# Mutating a minibinder against a Hymenobacter STAS/SEC14 domain-containing protein

The target is a STAS/SEC14 domain-containing protein from Hymenobacter.

Target sequence: MAMHSLFDSPHLTLWHDCTNQWLYVEWKGKQELEVIKESCTYVLQHVPLTGFTKVLNDSTQAVGNWTAASEWLGRDLFPRLSAVGFTHMAWVYAVDFNSRFSIDSTLRCATSLTIVTFDDLDAACTWLQHADELQPGVVHR

Starting binder sequence: MENLTKEEKLKFLKETKEHQLKAPESALEIIAKKVEEGKATKQQFENMKKNVESIKKAYEKAIKELE

The two are predicted to dock like this:
Amino acid sequence: MAMHSLFDSPHLTLWHDCTNQWLYVEWKGKQELEVIKESCTYVLQHVPLTGFTKVLNDSTQAVGNWTAASEWLGRDLFPRLSAVGFTHMAWVYAVDFNSRFSIDSTLRCATSLTIVTFDDLDAACTWLQHADELQPGVVHR
Amino acid sequence: MENLTKEEKLKFLKETKEHQLKAPESALEIIAKKVEEGKATKQQFENMKKNVESIKKAYEKAIKELE
């Protein structure tokens, strides 16, 4: 299989997309500040992320209002991802509008990665496949 | 948004629509130039264009449902 599980929990699954050579992050179910911090902190400490530069951040199945996590995500987590080597994130919006609101709130805090949002997973993949060619510095951050 | 008034939700949606479209629209312009240069495909441009339109429609629908 081209997709290999790196981490799986009730709230979050990480995959190595071997065909595209990026990290695929799948958020699932209700998200809230403490769950997000615990999940992300565990991943940073225990999952080998070295070698990745691109992440497909799939929030389509995320629900709930986790706006309380926006500042921590944008100002603490994303810089740590950048320090690991990540440069580009394609962020696919949640279907749930409370979680969409939380994504938008996070992006107002984010400064460390080139992030572009999508409503469509195929469009996200297309952009991410060519992100180095698309001059990441021209997108507002 | 659960505790926001209808008016606060509308204000947030209208402001967020304008703000959050900047990066997707900029990416679309960049892809268009890459297609002209032979560095991206027309299909990649069309996918990005549909994505921008989808984001606009999602906000417009949410706004209409509250108005």

Every structure and binding outcome here comes from computation, not from experiment.

## 1. Asn51Thr

Asn51, on the binder's second helix, rests against target Phe118 and Ala123 and hydrogen-bonds to the backbone of target Asp119. With Asn51Thr, predicted binding goes down, and the starting design remains the incumbent, the best so far. The variant cannot be placed reliably on the target, so there are no new contacts to read. Threonine branches at its beta carbon, which may be awkward so close to the target's backbone.

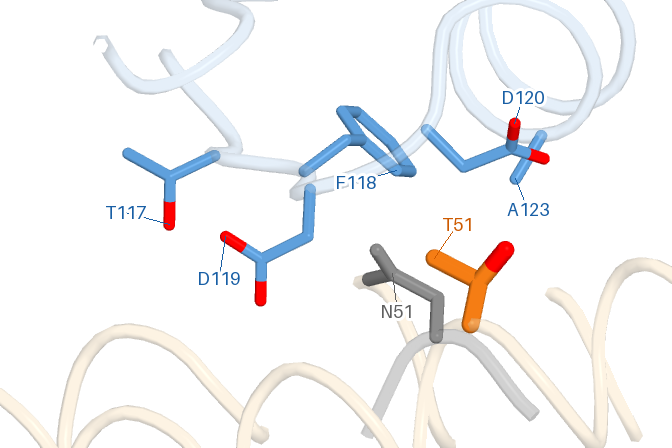
Asn51Thr beside target Phe118, Asp119 and Ala123, with the old side chain gray, the new one orange and target residues blue. These views use one predicted model apiece and draw its polar contacts as dashes; a bond that most other predictions lack is treated as absent in the text.

## 2. Met1His, Gln44His and Ala58Asp

The binder's Met1 touches target Phe101, while on the second helix Gln44 meets target Thr126 and Ala58 grazes target Arg100 and Asp119. Following these mutations, the target is expected to be bound less well than by the incumbent. No dependable arrangement of the complex emerges. An aspartate near target Asp119 could be repelled, but its effect cannot be separated from those of the histidines.

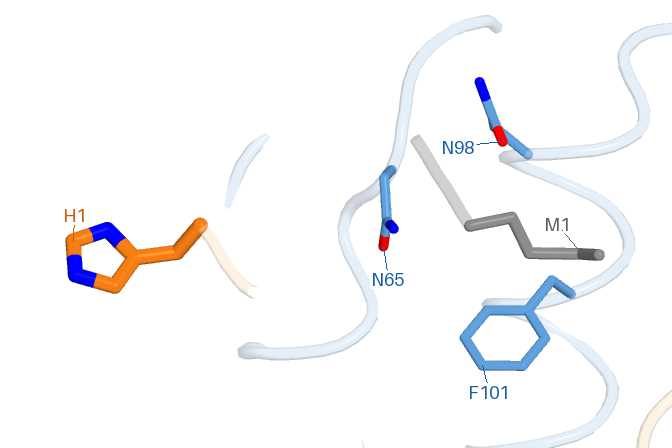
Met1His overlaid on the earlier design's pose, near target Asn65, Asn98 and Phe101.

## 3. Asn51Ile

This mutation puts a hydrocarbon in place of the binder amide that bonds to the backbone of target Asp119. The computed outcome for engagement of the target is a loss, and Asn51 stays. The binder's placement is uncertain. Isoleucine is beta-branched like threonine and its side chain cannot hydrogen-bond, so both shape and chemistry may count against it.

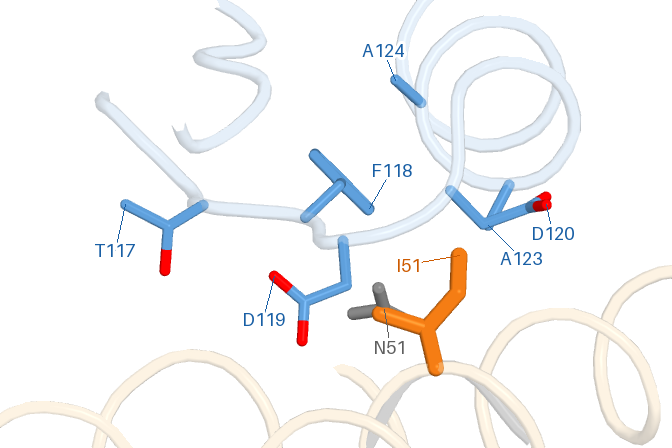
Asn51Ile overlaid on the earlier design's pose, with target Phe118, Asp119 and Ala123.

## 4. Asn51Ser

Here binder Asn51, lying against target Phe118 and Ala123, gives way to a short hydroxyl side chain. Taken on its own, Asn51Ser appears to favor predicted binding strongly, and the variant becomes the incumbent. Serine keeps the bond to the backbone of target Asp119 and gives up the other contacts, while binder Gln20 reaches target Leu107. A small, unbranched polar residue probably lets the helices settle better, which would explain why threonine's hydroxyl is not enough.

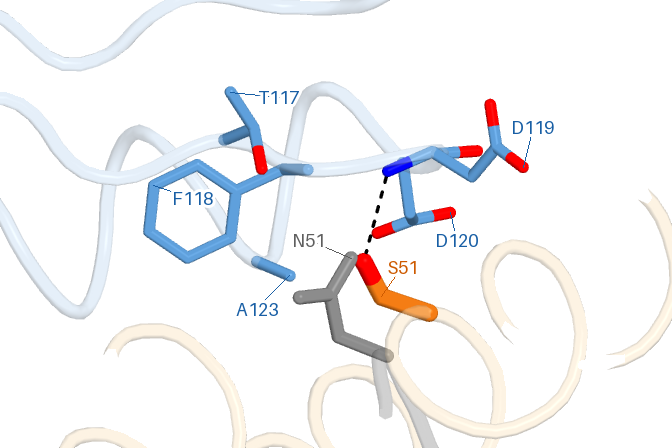
Asn51Ser with target Phe118, Asp119, Asp120 and Ala123.

## 5. Ala27Val, Ile31Gln and Lys39Leu

On the binder's first helix, Ala27 sits against target Trp127 and Ile31 against target Thr126 and His130. Lys39, in the binder's loop, only brushes that histidine. Once the mutations are introduced, the modelled interaction weakens sharply, and they are dropped. With no trustworthy structure, the cause is conjecture: valine may crowd the tryptophan, or glutamine may spoil a nonpolar contact.

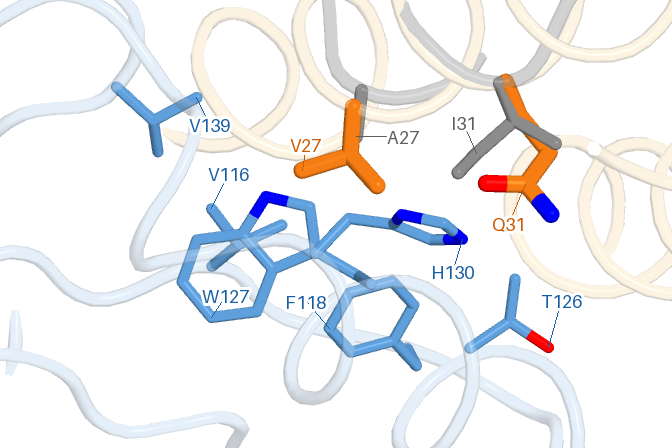
Ala27Val and Ile31Gln overlaid on the earlier design's pose, with target Thr126, Trp127 and His130.

## 6. Ser54Arg

Ser54, on the binder's second helix, touches and hydrogen-bonds to target Asp119. With Ser54Arg, predicted binding falls steeply, so serine stays. The arginine bonds to the backbone of target Asp119 and forms a salt bridge with target Asp120. Those contacts look attractive and do not readily explain the result, though the serine's bond to the aspartate side chain may be worth more than either.

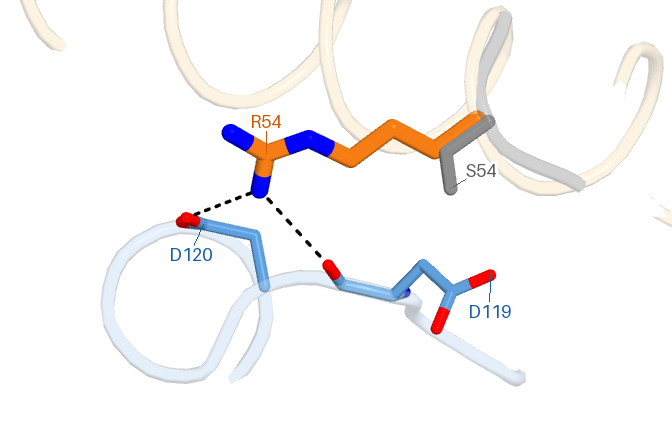
Ser54Arg beside target Asp119 and Asp120.

## 7. Met48Ile, Ser51Asn and Ile55Thr

Along the binder's second helix, Met48 covers target Phe118, Ala123, Thr126 and Trp127, Ser51 bonds to the backbone of target Asp119, and Ile55 lies against target Tyr93, Phe118 and Asp119. After these mutations, the target is predicted to be held far less well than by the incumbent.

Ile48 and Thr55 both lose their aromatic partners. New hydrogen bonds, including Thr55 to target Asp119 and Asn51 to the backbone of target Asp120, apparently do not compensate. Reduced hydrophobic contact is a plausible cost, but undoing Asn51Ser could account for much of the drop.

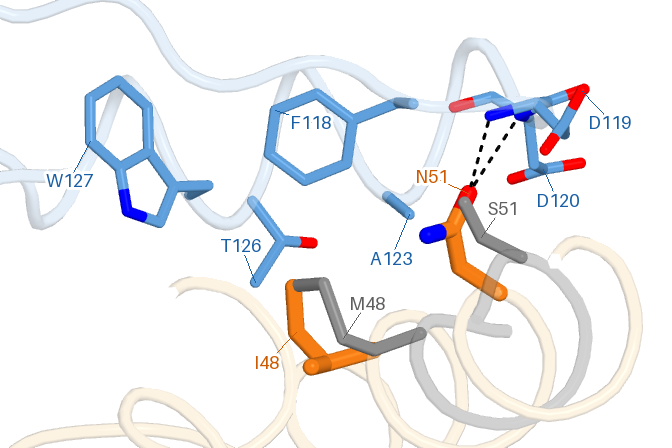
Ser51Asn and Met48Ile with target Phe118, Asp119, Ala123 and Trp127.

## 8. Pro24Asn and Ser26Glu

In the binder's first helix, Pro24 contacts target Val116 and Ser26 skims target Val138. The computed result for target engagement is an improvement, and both mutations are carried forward. Asn24 bonds to the backbone of target Thr117, while Glu26 finds no lasting partner. Binder Gln20 also bonds to that threonine and binder Leu13 meets target Phe101, although binder Met48 leaves target Phe118. Better pairing with the target's strand seems the likely gain, but neither mutation is tested alone.

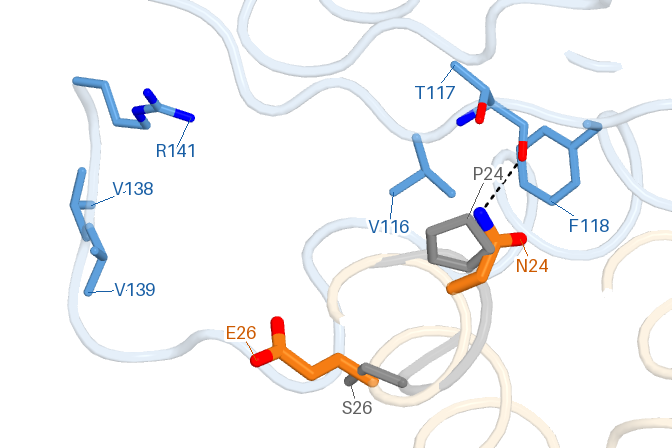
Pro24Asn and Ser26Glu with target Val116, Thr117 and Val138.

## 9. Gln20Phe

Gln20, on the binder's first helix, now hydrogen-bonds to target Thr117. By itself, Gln20Phe is predicted to disfavor binding heavily, and it is not kept. The ring makes only glancing contact with the threonine. Binder Asn24 and Ile55 lose their hydrogen bonds to the target, and binder Leu13 leaves target Phe101. This suggests that the glutamine's amide helps hold a wider set of contacts in register.

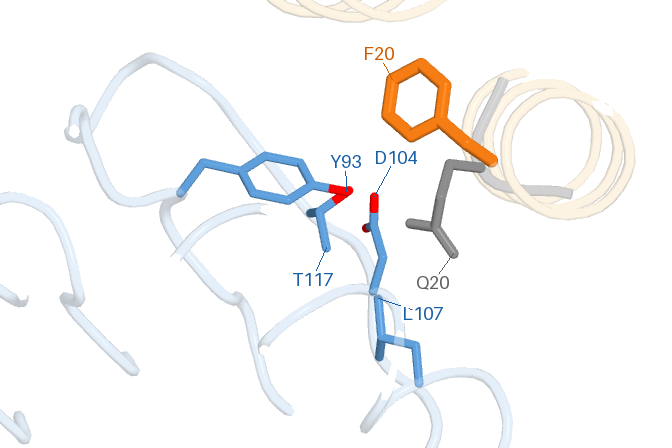
Gln20Phe among target Tyr93, Asp104, Leu107 and Thr117.

## 10. Thr16Arg, Ile31Leu and Ile55Gln

Binder Thr16 touches target Asp104 and bonds to target Arg108, Ile31 meets target Thr126 and His130, and Ile55 rests on target Tyr93, Phe118 and Asp119. Once these mutations are in place, the computed interaction weakens greatly, and the incumbent stands.

Arg16 trades its partners for target Leu107, Leu31 keeps only target Thr126, and Gln55 adds bonds to target Thr117. Binder Phe12 and Leu13 both come off target Phe101. A long cation near target Arg108 may displace the first helix, though the other mutations could contribute.

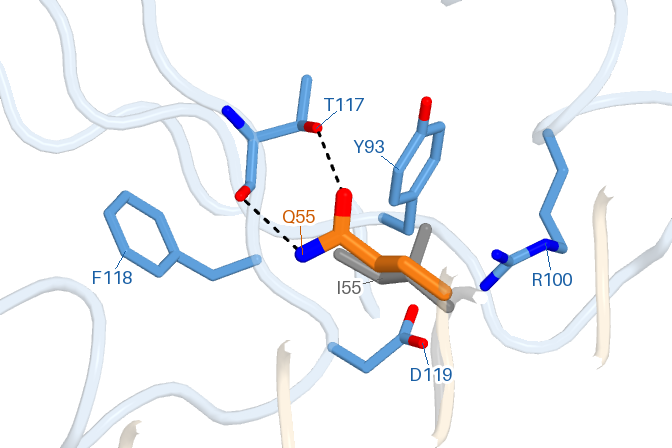
Ile55Gln with target Tyr93, Thr117, Phe118 and Asp119.

## 11. Leu13Tyr

Leu13, early in the binder's first helix, leans on target Phe101. With Leu13Tyr, modelled binding declines, so leucine is retained. Tyrosine still reaches the same ring, but binder Ala62 loses target Phe97. The larger side chain may keep the neighboring helix from closing onto this aromatic patch.

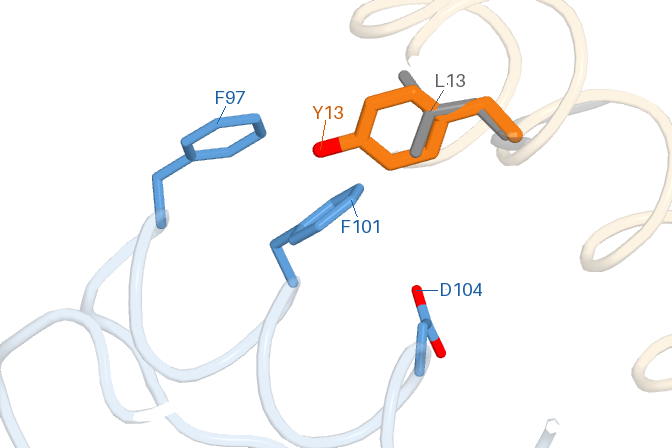
Leu13Tyr beside target Phe97, Phe101 and Asp104.

## 12. Thr16Ser, Ala23Gly and Asn47Arg

Binder Thr16 engages target Asp104 and Arg108. Ala23, on the same helix, scarcely reaches target Val116, and Asn47, on the second, grazes target Ala123. Following these mutations, the target is expected to be bound better than by the incumbent, and all three are adopted.

Arg47 forms salt bridges with target Asp120 and Asp122. Ser16 still touches target Asp104 but drops the bond to Arg108, Gly23 stays marginal, and binder Leu13 gains target Phe97. Matching the acidic pair with a positive charge is the most plausible benefit, although this variant does not isolate it.

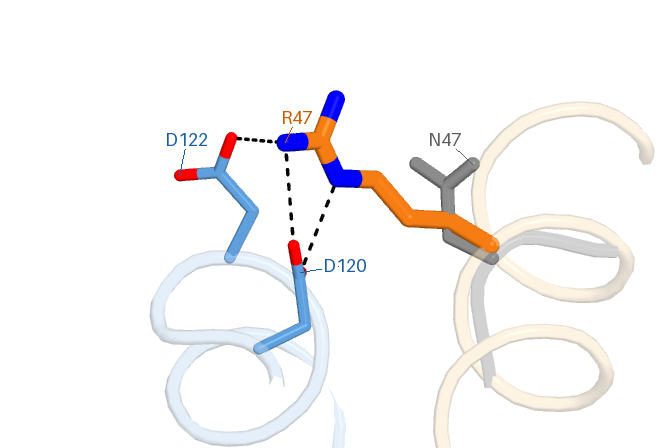
Asn47Arg with target Asp120 and Asp122.

## 13. Ile30Arg

Ile30, on the binder's first helix, touches Gln135 in a target loop. The predicted outcome of Ile30Arg for engagement is essentially no change, and the incumbent keeps its place. Arginine makes a salt bridge with target Asp132, while binder Ala27 loses target Trp127. The gain and losses may cancel, or this position may simply matter little.

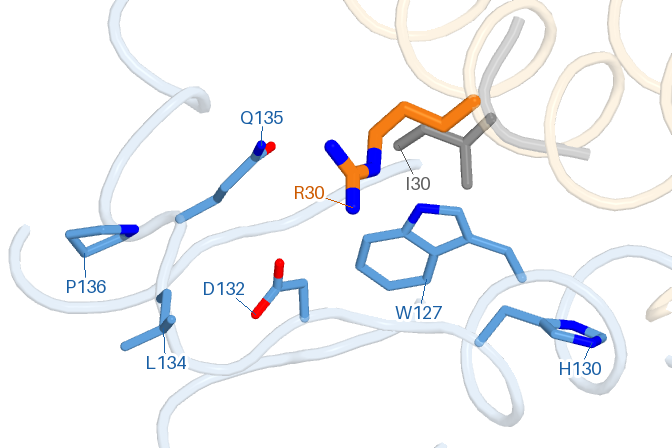
Ile30Arg near target Trp127, Asp132 and Gln135.

## 14. Phe12Ile, Gly23Ser and Ile55Lys

Binder Phe12 spans Phe101, Asp104, Ser105 and Arg108 on a target helix, Gly23 brushes target Val116, and Ile55 covers target Tyr93, Phe118 and Asp119. Taken together, the mutations appear to disfavor computed binding, and none is kept.

Ile12 loses target Ser105 and its own backbone's bond to target Arg108, while Ser23 settles against target Val116. Lys55 bonds to target Thr117 but leaves Phe118, and binder Ser54 lets go of target Asp119. Poorer nonpolar contact and that lost serine bond may outweigh the additions.

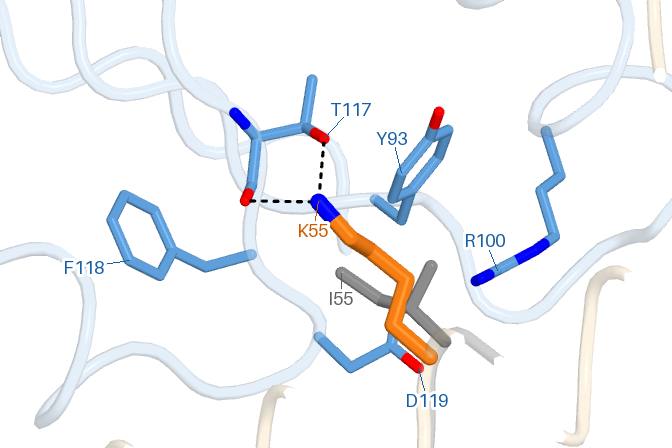
Ile55Lys with target Tyr93, Thr117, Phe118 and Asp119.

## 15. Leu13Val, Arg47Glu and Ile55Phe

Binder Leu13 contacts target Phe97 and Phe101, Arg47 pairs with target Asp120 and Asp122, and Ile55 sits on target Tyr93, Phe118 and Asp119. Once the mutations are made, the predicted interaction weakens severely, leaving the incumbent unchanged.

Val13 hardly reaches target Phe97, Glu47 brings a negative charge close to target Asp122, and Phe55 loses target Phe118. Binder positions 51, 54 and 55 all lose their hydrogen bonds to target Asp119. Charge repulsion and mismatched side-chain sizes probably both contribute.

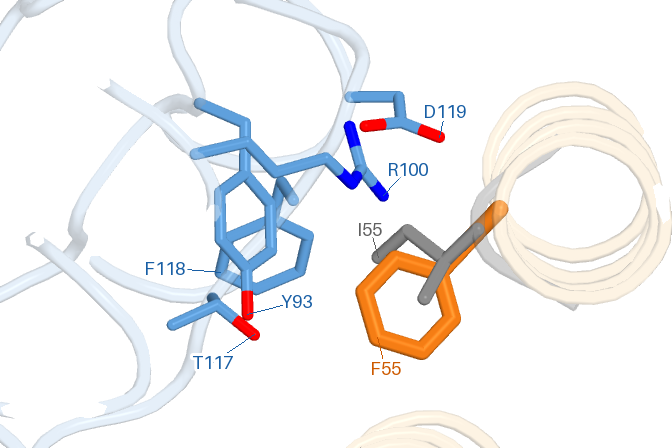
Ile55Phe beside target Tyr93, Phe118 and Asp119.

## 16. Met48Tyr

In the incumbent, Met48 lies against Ala123 and Thr126 on a target helix. After Met48Tyr, the target is predicted to be bound less well, so methionine stays. Tyrosine keeps target Ala123 and exchanges Thr126 for Phe118 and Trp127. However, binder Ala27 loses that same tryptophan, and binder Leu13 loses target Phe97. The rigid ring may win its local contacts at the expense of the first helix's fit.

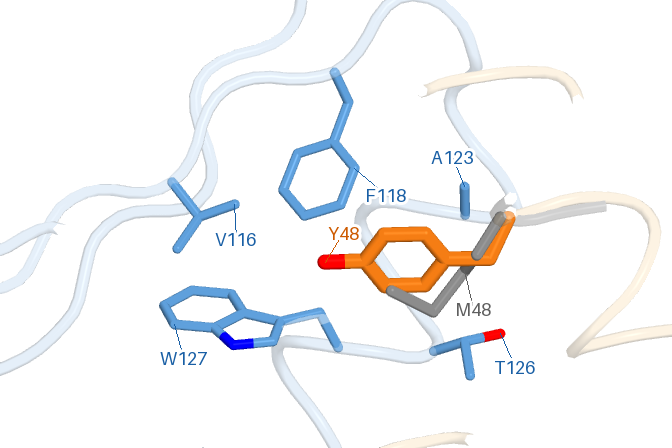
Met48Tyr among target Phe118, Ala123, Thr126 and Trp127.

## 17. Arg47Asp, Ile55Gln and Ala62Val

On the binder's second helix, Arg47 bridges target Asp120 and Asp122, Ile55 contacts target Tyr93, Phe118 and Asp119, and Ala62 touches target Phe97. The modelled outcome for engagement is a large loss, and the mutations are discarded.

Asp47 has no stable partner, Gln55 loses target Phe118, and Val62 keeps target Phe97. Binder Ser51 and Ser54 no longer bond to target Asp119. As with Glu47, an acid facing an acidic patch is a reasonable suspect, but both variants also replace Ile55.

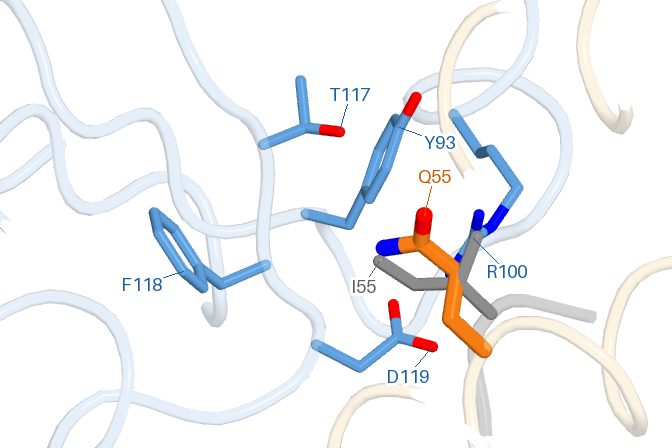
Ile55Gln near target Tyr93, Arg100, Phe118 and Asp119.

## The resulting design

The best design is variant 12, which carries Thr16Ser, Ala23Gly, Pro24Asn, Ser26Glu, Asn47Arg and Asn51Ser. Its interface is modelled with confidence, and it is predicted to bind far better than the starting design.

Final binder sequence: MENLTKEEKLKFLKESKEHQLKGNEEALEIIAKKVEEGKATKQQFERMKKSVESIKKAYEKAIKELE

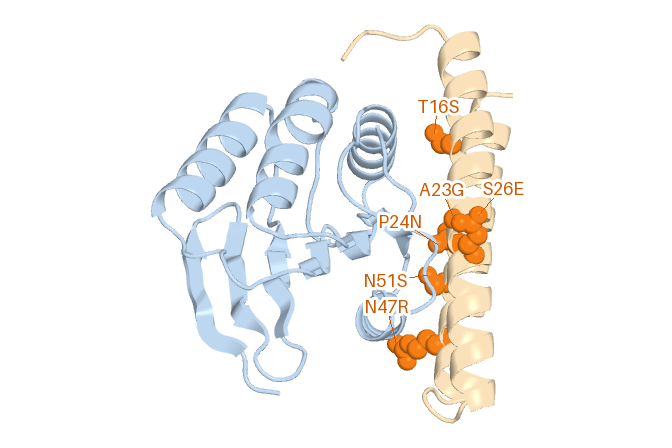
The whole final complex, with the target pale blue, the binder pale orange and side chains that differ from the start as orange spheres.

## What this target wants from a binder

The predictions favor small polar side chains against target Asp119. Serine at binder position 51 gives the only large gain, outperforming asparagine, threonine and isoleucine, and serine at 54 is much preferred to arginine. Nearby, the favored design has Arg47 facing target Asp120 and Asp122, a flexible Met48 on the target's helix, and Ile55 against target Tyr93 and Phe118. Every variant that replaces Ile55 or makes position 47 acidic fares worse, though always alongside other mutations.

On the binder's first helix, the predictions favor a glutamine at 20 bonding to target Thr117, possibly helped by asparagine at 24. Binder Phe12, Leu13 and Ala62 supply nonpolar cover for target Phe97 and Phe101, while binder Ala27 and Ile31 do the same around target Trp127 and His130. Binder Glu15 and Tyr59 add polar links to target Arg108 and Asp104, respectively, but neither is tested.

The predictions argue against the aromatic replacements tried at binder positions 13, 20 and 48, and against beta-branching at 51. They also caution against valuing a salt bridge for its own sake: arginine forms one at both 30 and 54, yet computed binding is about the same in the first case and far worse in the second.